Client: What is the target, and where does the binder sit?

Consultant: It is a Sel1 repeat family protein from Verrucomicrobiales, possibly a single domain of it. The site is mostly helical, with a hydrophobic patch bordered by charged side chains.

Client: Here is the target sequence: MEERIIDLKNKAQEGDVHAQTYLGYIYEVGRGVSRQLRESVQWYCMAAESGNEYAIEALKVLESRKHLKKEQ

And here is the starting 90-residue minibinder: LPEAAREMWQIVMSNLSDEQALETARVTREVVRERRREREESSSSSSSSSQSVFSFFFRLYKRLSVLFKDEKIVFKLRILLSFAYFALNQ

Modelled complex:
Amino acid sequence: MEERIIDLKNKAQEGDVHAQTYLGYIYEVGRGVSRQLRESVQWYCMAAESGNEYAIEALKVLESRKHLKKEQ
Amino acid sequence: LPEAAREMWQIVMSNLSDEQALETARVTREVVRERRREREESSSSSSSSSQSVFSFFFRLYKRLSVLFKDEKIVFKLRILLSFAYFALNQ
């Protein structure tokens, strides 16, 4: 269990936009955690609500990549 | 109180399929764009943080409830809105 991930989740829950964006990223690529699309979108959406441009662009990219993977 | 709304958001997202999560991402981008346009038209961005959070989730709720048509998800979204509304009225 990674204590850094727990600490990041706590900060993100408190509204830390940078923590939210980073959590979105690590779940997108599977860095230190298993790759999970729902978790990535969850955190990116919260950061995007605050106006974070990286998160907004990341959501756009995730949506595009899903279409490519729908072929199975 | 915004933290409670964020916790409900996590519960909602954990109950979605990957496809539903991607639809949520698209809707979020649409809502963010709408809010930015409306703030520019009002010539001021003096809205409180609680009002901003409520407006965001209310717009999400309206769009997602139509898209998903899942009673359990819609119910959880309404709980989220209640937390955001309570924070607004404090």

How do they meet?

Consultant: Every structure and binding outcome here comes from a computational prediction, not a measurement. Binder helices 1 and 2 cover target V41, C45, M46 and L59, with salt bridges around the edges. Each variant mutates the best binder so far, the incumbent, and is compared with it.

Client: What do R6E, D18N and L22Y do?

Consultant: Binder R6 rests on target Q13 and M46, D18 forms a salt bridge with target R38, and L22 nestles among target L37, L62 and K66. The variant ranks far worse, with no reliable binding pose. Losing a charge pair and crowding the leucine's space could both contribute.

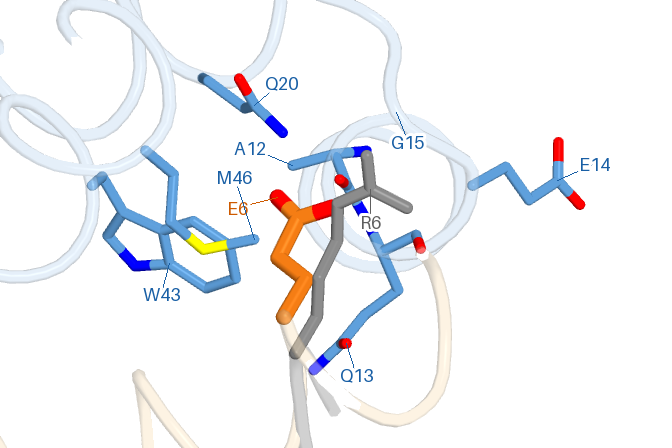
R6E is overlaid on the earlier pose near target Q13, E14 and M46, with the old side chain gray, the new one orange and target residues blue. Here and below, any dashes link polar atoms that lie close in one sampled model; the text follows the consensus of the predictions, so the two can differ.

Client: And T28N with R35Y?

Consultant: Binder T28 lies against target C45 and L59, while R35 pairs with target E49. The calculation strongly disfavors this variant and cannot place it confidently. Asparagine may be too polar for that patch, and tyrosine cannot keep the salt bridge.

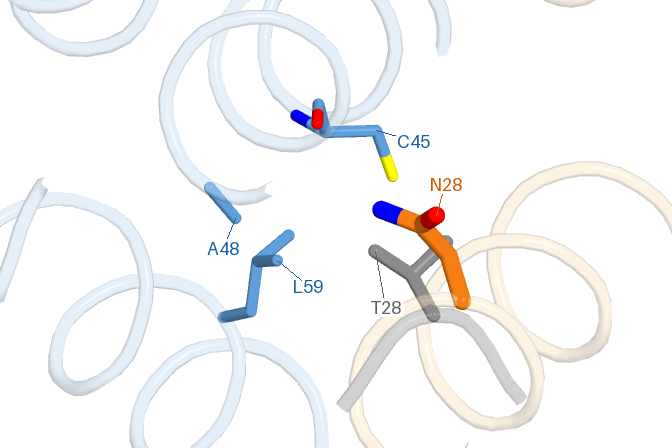
T28N is overlaid on the earlier pose beside target C45, A48 and L59.

Client: What about Q10N, D18I, L22G and F56N?

Consultant: Binder Q10 hydrogen-bonds to target Q13, D18 and L22 share target L37, and F56 touches target E49. This ranks far worse, leaving no dependable pose. Glycine removes leucine's packing and may loosen helix 2, though any of the four could matter.

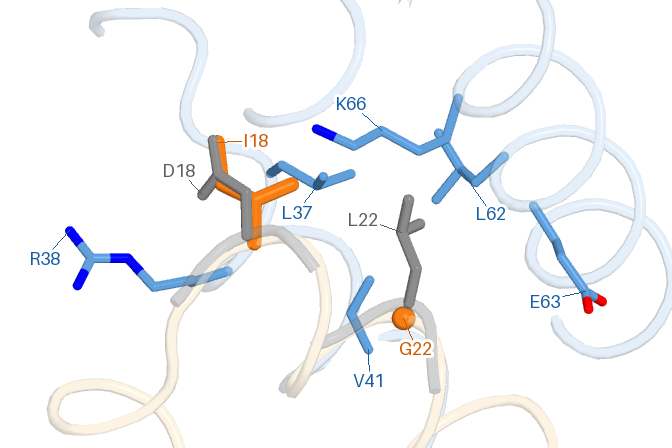
L22G and D18I are overlaid on the earlier pose near target L37, R38 and L62.

Client: How do L16A, D18W and S52E fare?

Consultant: The binder holds target R38 through the L16 backbone and the D18 side chain, while its S52 grazes target E49. The set is heavily disfavored, and its placement is uncertain. Tryptophan forfeits the salt bridge, and the new glutamate may repel target E49.

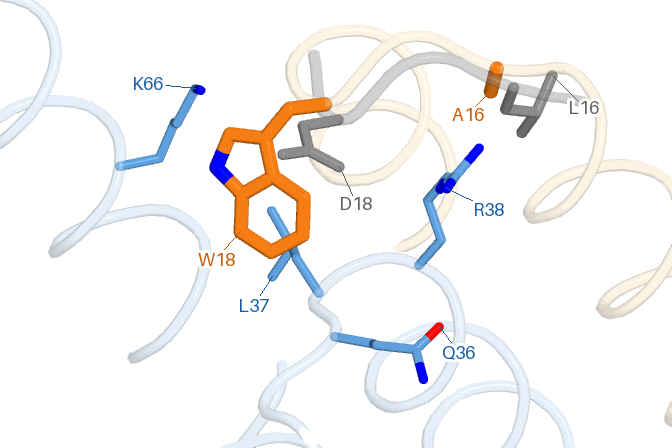
D18W and L16A are overlaid on the earlier pose by target L37 and R38.

Client: Suppose the mutations are M13N, E19L and R36K?

Consultant: Binder M13 covers target V41 and Q42, E19 pairs with target K70, and R36 engages target E53 and the G51 backbone. The ranking is much worse, with no convincing pose. Asparagine probably covers valine poorly, and lysine may not reproduce arginine's hydrogen bonding.

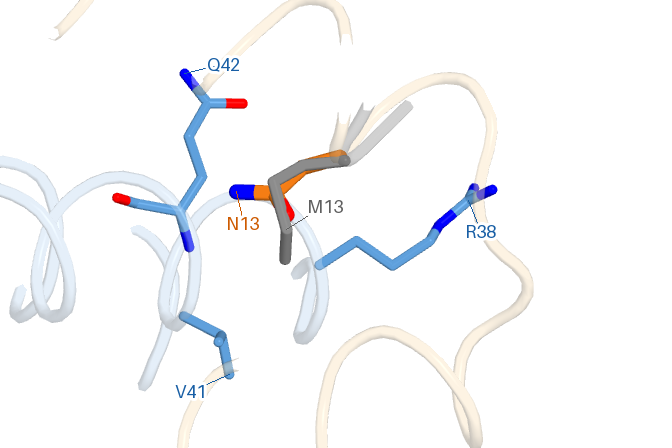
M13N is overlaid on the earlier pose near target R38, V41 and Q42.

Client: What happens with E3A, Q10A and V31A?

Consultant: Binder E3 skims target Q13, Q10 contacts target Q13 and Q42, and V31 has no steady partner. The variant ranks far worse and has no trustworthy pose. Only Q10 has much contact to lose, but its effect is not isolated, so the cause stays unclear.

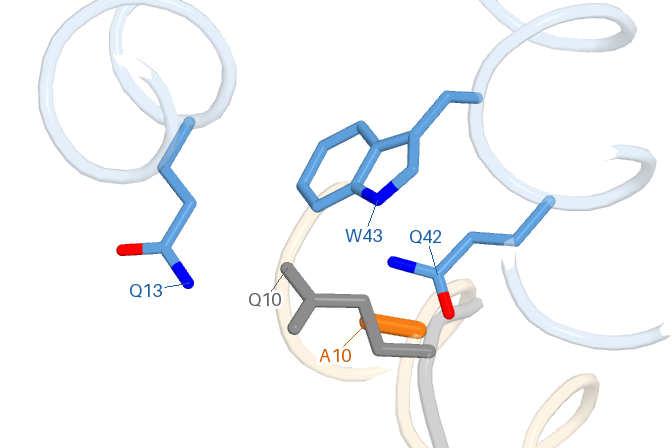
Q10A is shown with target Q13, Q42 and W43.

Client: And T28G, R36Q and F56D?

Consultant: Binder T28 touches target C45 and L59, R36 pairs with target E53, and F56 leans on target E49. The calculation strongly disfavors them, and no clear pose emerges. Plausibly, glycine weakens helix and packing, glutamine loses the charge pair, and aspartate faces another acid.

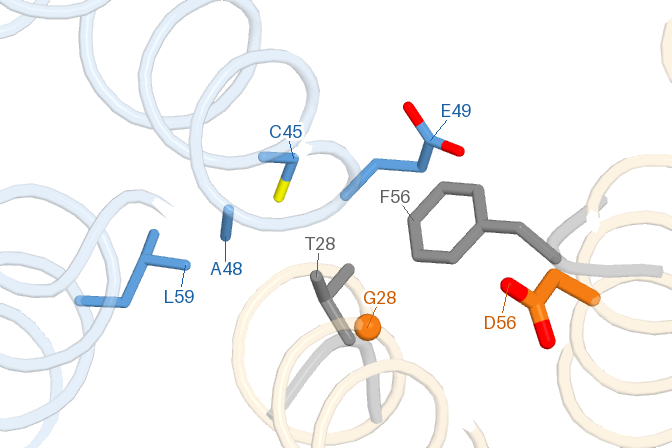
T28G and F56D are overlaid on the earlier pose near target C45, E49 and L59.

Client: What comes of M13W, A21I and R26K?

Consultant: Binder M13 meets target V41 and Q42, A21 abuts target R38, and R26 lies along target E63. The result ranks far worse, without a reliable pose. The larger side chains at binder positions 13 and 21 may not fit between the helices.

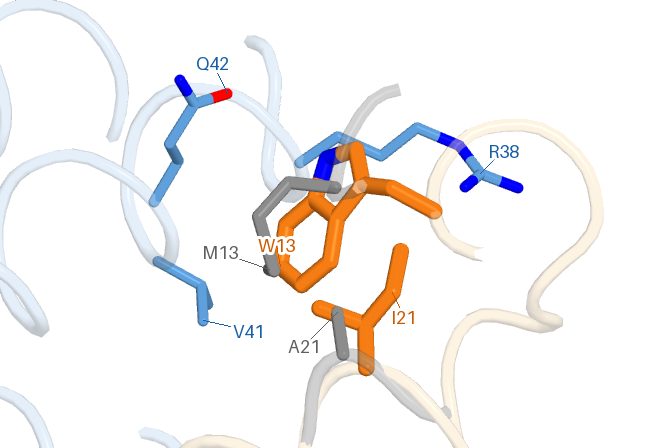
M13W and A21I appear with target R38, V41 and Q42.

Client: How about Q10R, E19F, R29K and F56Y?

Consultant: Binder Q10 bonds to target Q13, E19 and R29 pair with target K70 and E63 respectively, and F56 touches target E49. This set is strongly disfavored and cannot be placed with confidence. Binder R29 also lies across target L59 and K60, a fit that lysine may miss despite its matching charge.

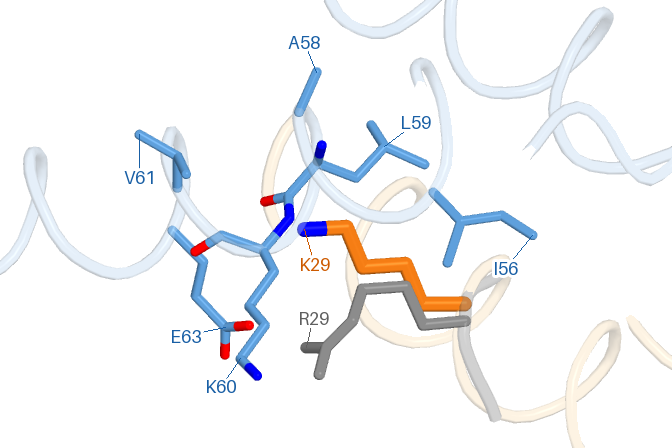
R29K is overlaid on the earlier pose beside target L59, K60 and E63.

Client: What do W9F and R78K do?

Consultant: Binder W9 sits on target Q42, C45 and M46 and hydrogen-bonds to the Q42 backbone. Binder R78, in helix 4, has no steady target contact. The pair ranks better and becomes the incumbent. Phenylalanine keeps those packing partners without the hydrogen bond, suggesting that a smaller ring suffices, though R78K may contribute. Elsewhere, binder E3 now approaches the like-charged target E14.

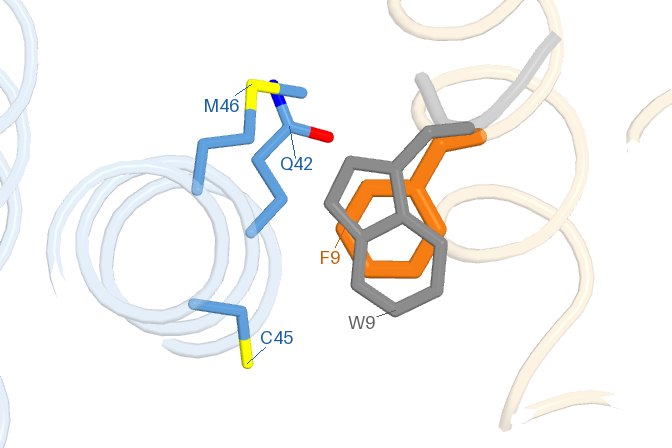
W9F is shown against target Q42, C45 and M46.

Client: And E3Q, R6L and E19P?

Consultant: Binder E3 touches target E14, R6 bonds to the target Q13 backbone, and E19 now just brushes target K66. The variant ranks worse. Leucine contacts target Q13, W43 and M46 but loses the hydrogen bond, while glutamine and proline make little or no contact. Binder L16 also loses its backbone bond to target R38, perhaps because proline disturbs the nearby loop.

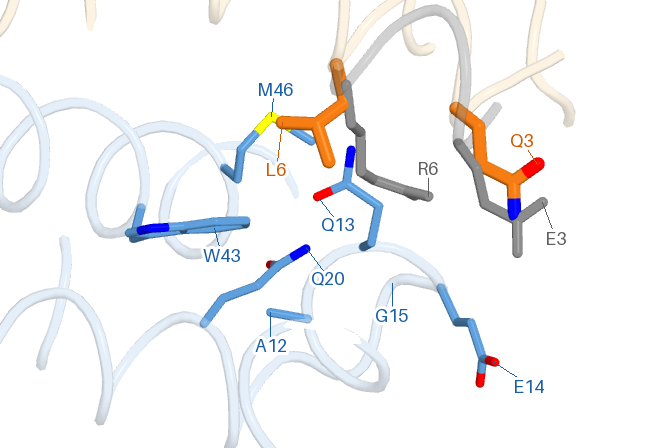
R6L and E3Q appear near target Q13, E14, W43 and M46.

Client: What about E3T, A25R, S52Y and F56N?

Consultant: Binder E3 adjoins target E14, and A25 rests on target L59. Binder S52 now hydrogen-bonds to target E49, which binder F56 also touches. The calculation heavily disfavors this set, giving no dependable pose. Arginine may be too large and charged for alanine's hydrophobic spot.

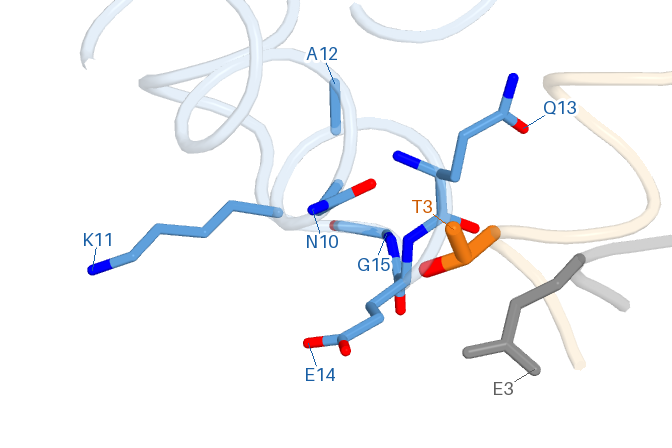
E3T is overlaid on the earlier pose near target Q13 and E14.

Client: How does E3K with R35H compare?

Consultant: Binder E3 faces the acidic target E14, and R35 forms a salt bridge with target E49. The pair ranks far worse. Lysine hardly reaches target Q13 or E14, and histidine only grazes target E49, which also loses its bond to binder S52. Leaving that glutamate without either partner is a likely cost.

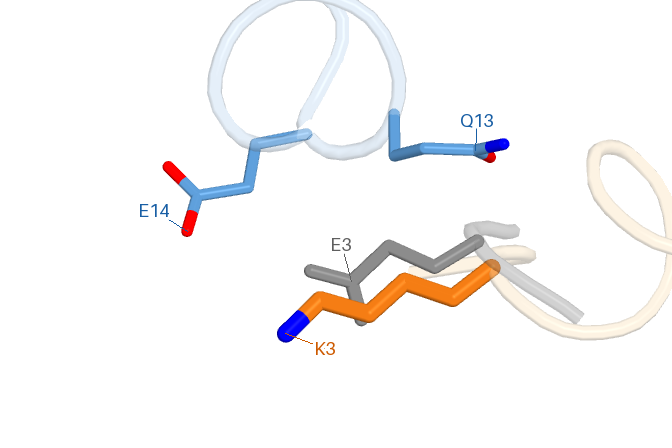
E3K is shown with target Q13 and E14.

Client: And A21W, L22E and A25I?

Consultant: Binder A21 touches target R38, L22 meets target L37, L62 and K66, and A25 touches target L59. These mutations are strongly disfavored, and the pose is unresolved. Added bulk at the alanines and a charge among leucines probably disrupt the close fit of helix 2.

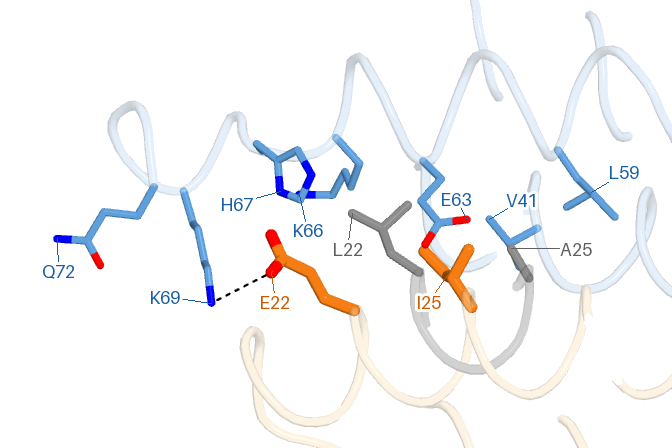
L22E and A25I appear with target V41, L59, E63 and K66.

Client: What follows from E23V, V53L and Y85E?

Consultant: Binder E23 pairs with target K66, V53 skims target E49, and Y85 has no steady target contact. The calculation favors this variant, making it the incumbent. Valine gives up the salt bridge, leucine still only skims target E49, and binder E85 stays off the interface. Binder F56 and F57 now reach target M46, so helix 3 may settle better, though no single mutation can be credited.

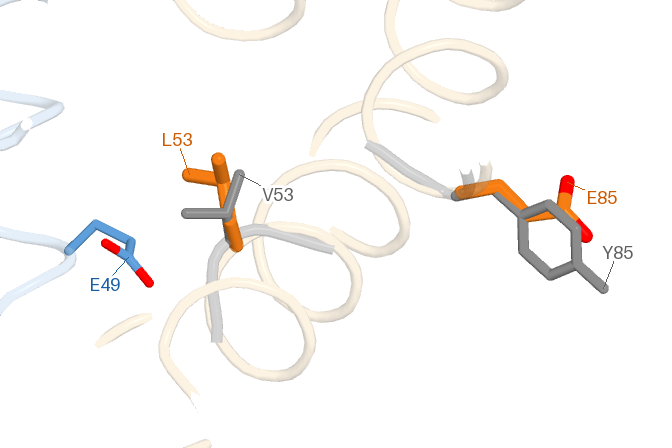
V53L and Y85E are shown along with target E49.

Client: What about Q10A, S14Q, K76M and F83Y?

Consultant: Binder Q10 bonds to target Q13 and touches target Q42 and W43. Binder S14 brushes target R38, while binder K76 and F83 lack steady contacts. The variant ranks better and is carried forward. Alanine keeps little contact and the helix 4 positions gain none, but binder Q14 hydrogen-bonds to target E39, a plausible source of the gain. Q10A also occurs in the disfavored triple-alanine variant, so that result probably depends on the other mutations or the background.

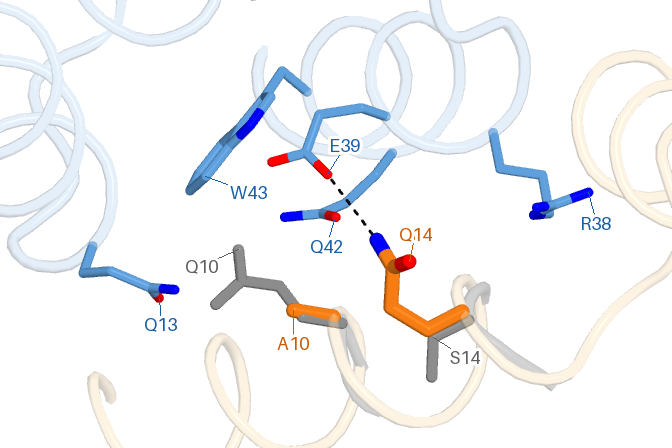
Q10A and S14Q appear with target Q13, R38, E39 and Q42.

Client: How do S17T and T24V fare?

Consultant: Binder S17, in the loop, lightly touches target R38, as binder T24 does target C45. The ranking is about the same, so the incumbent stays. Both contacts remain marginal, which may explain why these modest changes matter little.

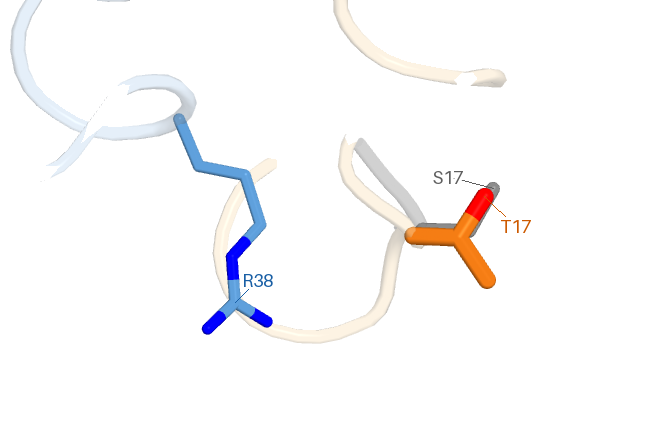
S17T is shown beside target R38.

Client: And S52L with L53M?

Consultant: Binder S52 bonds to target E49, and L53 now rests on target M46. The calculation has no clear preference, and the incumbent stands. Both new side chains merely graze target E49, while binder V32 gains contact with target I56, possibly offsetting the losses.

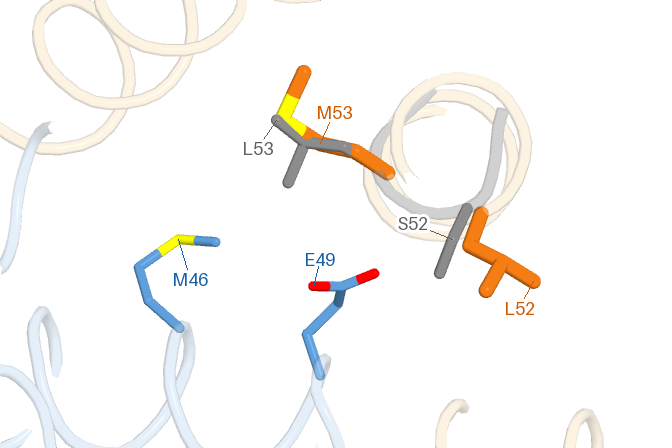
L53M and S52L appear near target M46 and E49.

Client: What do R35M, S49E, S52R and F75K do?

Consultant: Binder R35 and S52 both engage target E49, while binder S49 and F75 have no steady target contact. The variant ranks about level and is not kept. Methionine loses the salt bridge, but binder R52 forms one with the same glutamate, and the other two positions stay out of contact. The positive partner can apparently come from either helix 2 or helix 3.

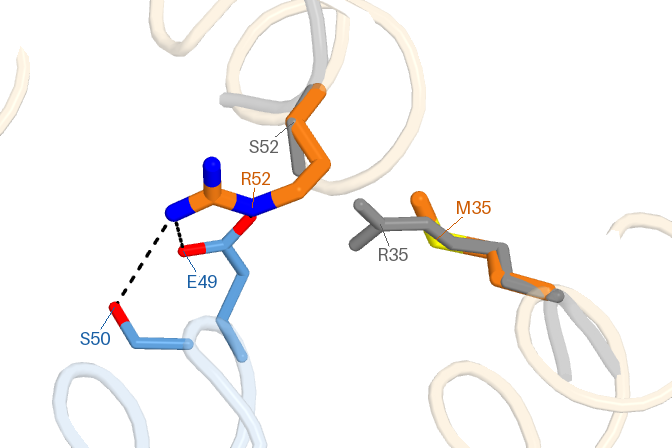
S52R and R35M are shown with target E49 and S50.

Client: Which design is best overall?

Consultant: It is the one carrying W9F, Q10A, S14Q, E23V, V53L, K76M, R78K, F83Y and Y85E. It ranks far better than the start, and its predicted interface is confident.

Its sequence is: LPEAAREMFAIVMQNLSDEQALVTARVTREVVRERRREREESSSSSSSSSQSLFSFFFRLYKRLSVLFKDEKIVFMLKILLSYAEFALNQ

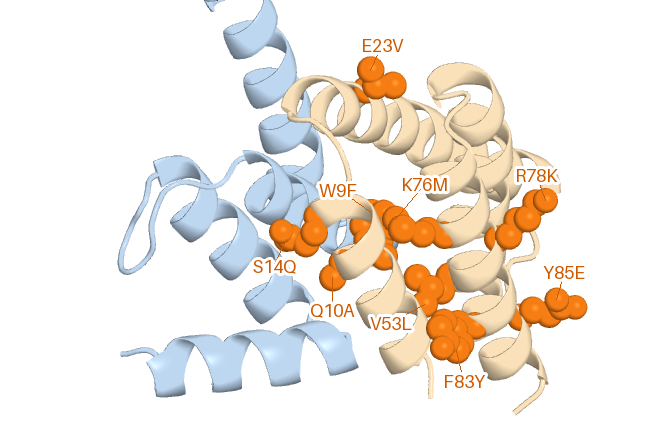
The final complex shows the target in pale blue and the binder in pale orange, with side chains that differ from the start as orange spheres.

Client: So what does this target want from a binder?

Consultant: The predictions favor a closely fitted, largely hydrophobic center. Binder F9 and M13 cover target V41, Q42, C45 and M46, while binder L22 meets target L37 and L62. Binder A21, A25 and T28 stay small, and binder L53, F56 and F57 gather around target M46.

Around that center, they favor complementary polar groups. Binder D18 pairs with target R38, and binder R29, R35 and R36 pair with target E63, E49 and E53 respectively. Binder R6 and Q14 hydrogen-bond to target Q13 and E39, and the binder L16 backbone to target R38.

The calculation disfavors variants that enlarge the small central residues, put glycine or more polar groups into the center, replace binder D18, or leave target E49 without an arginine. Every variant combines mutations, so these preferences for individual positions remain inferences.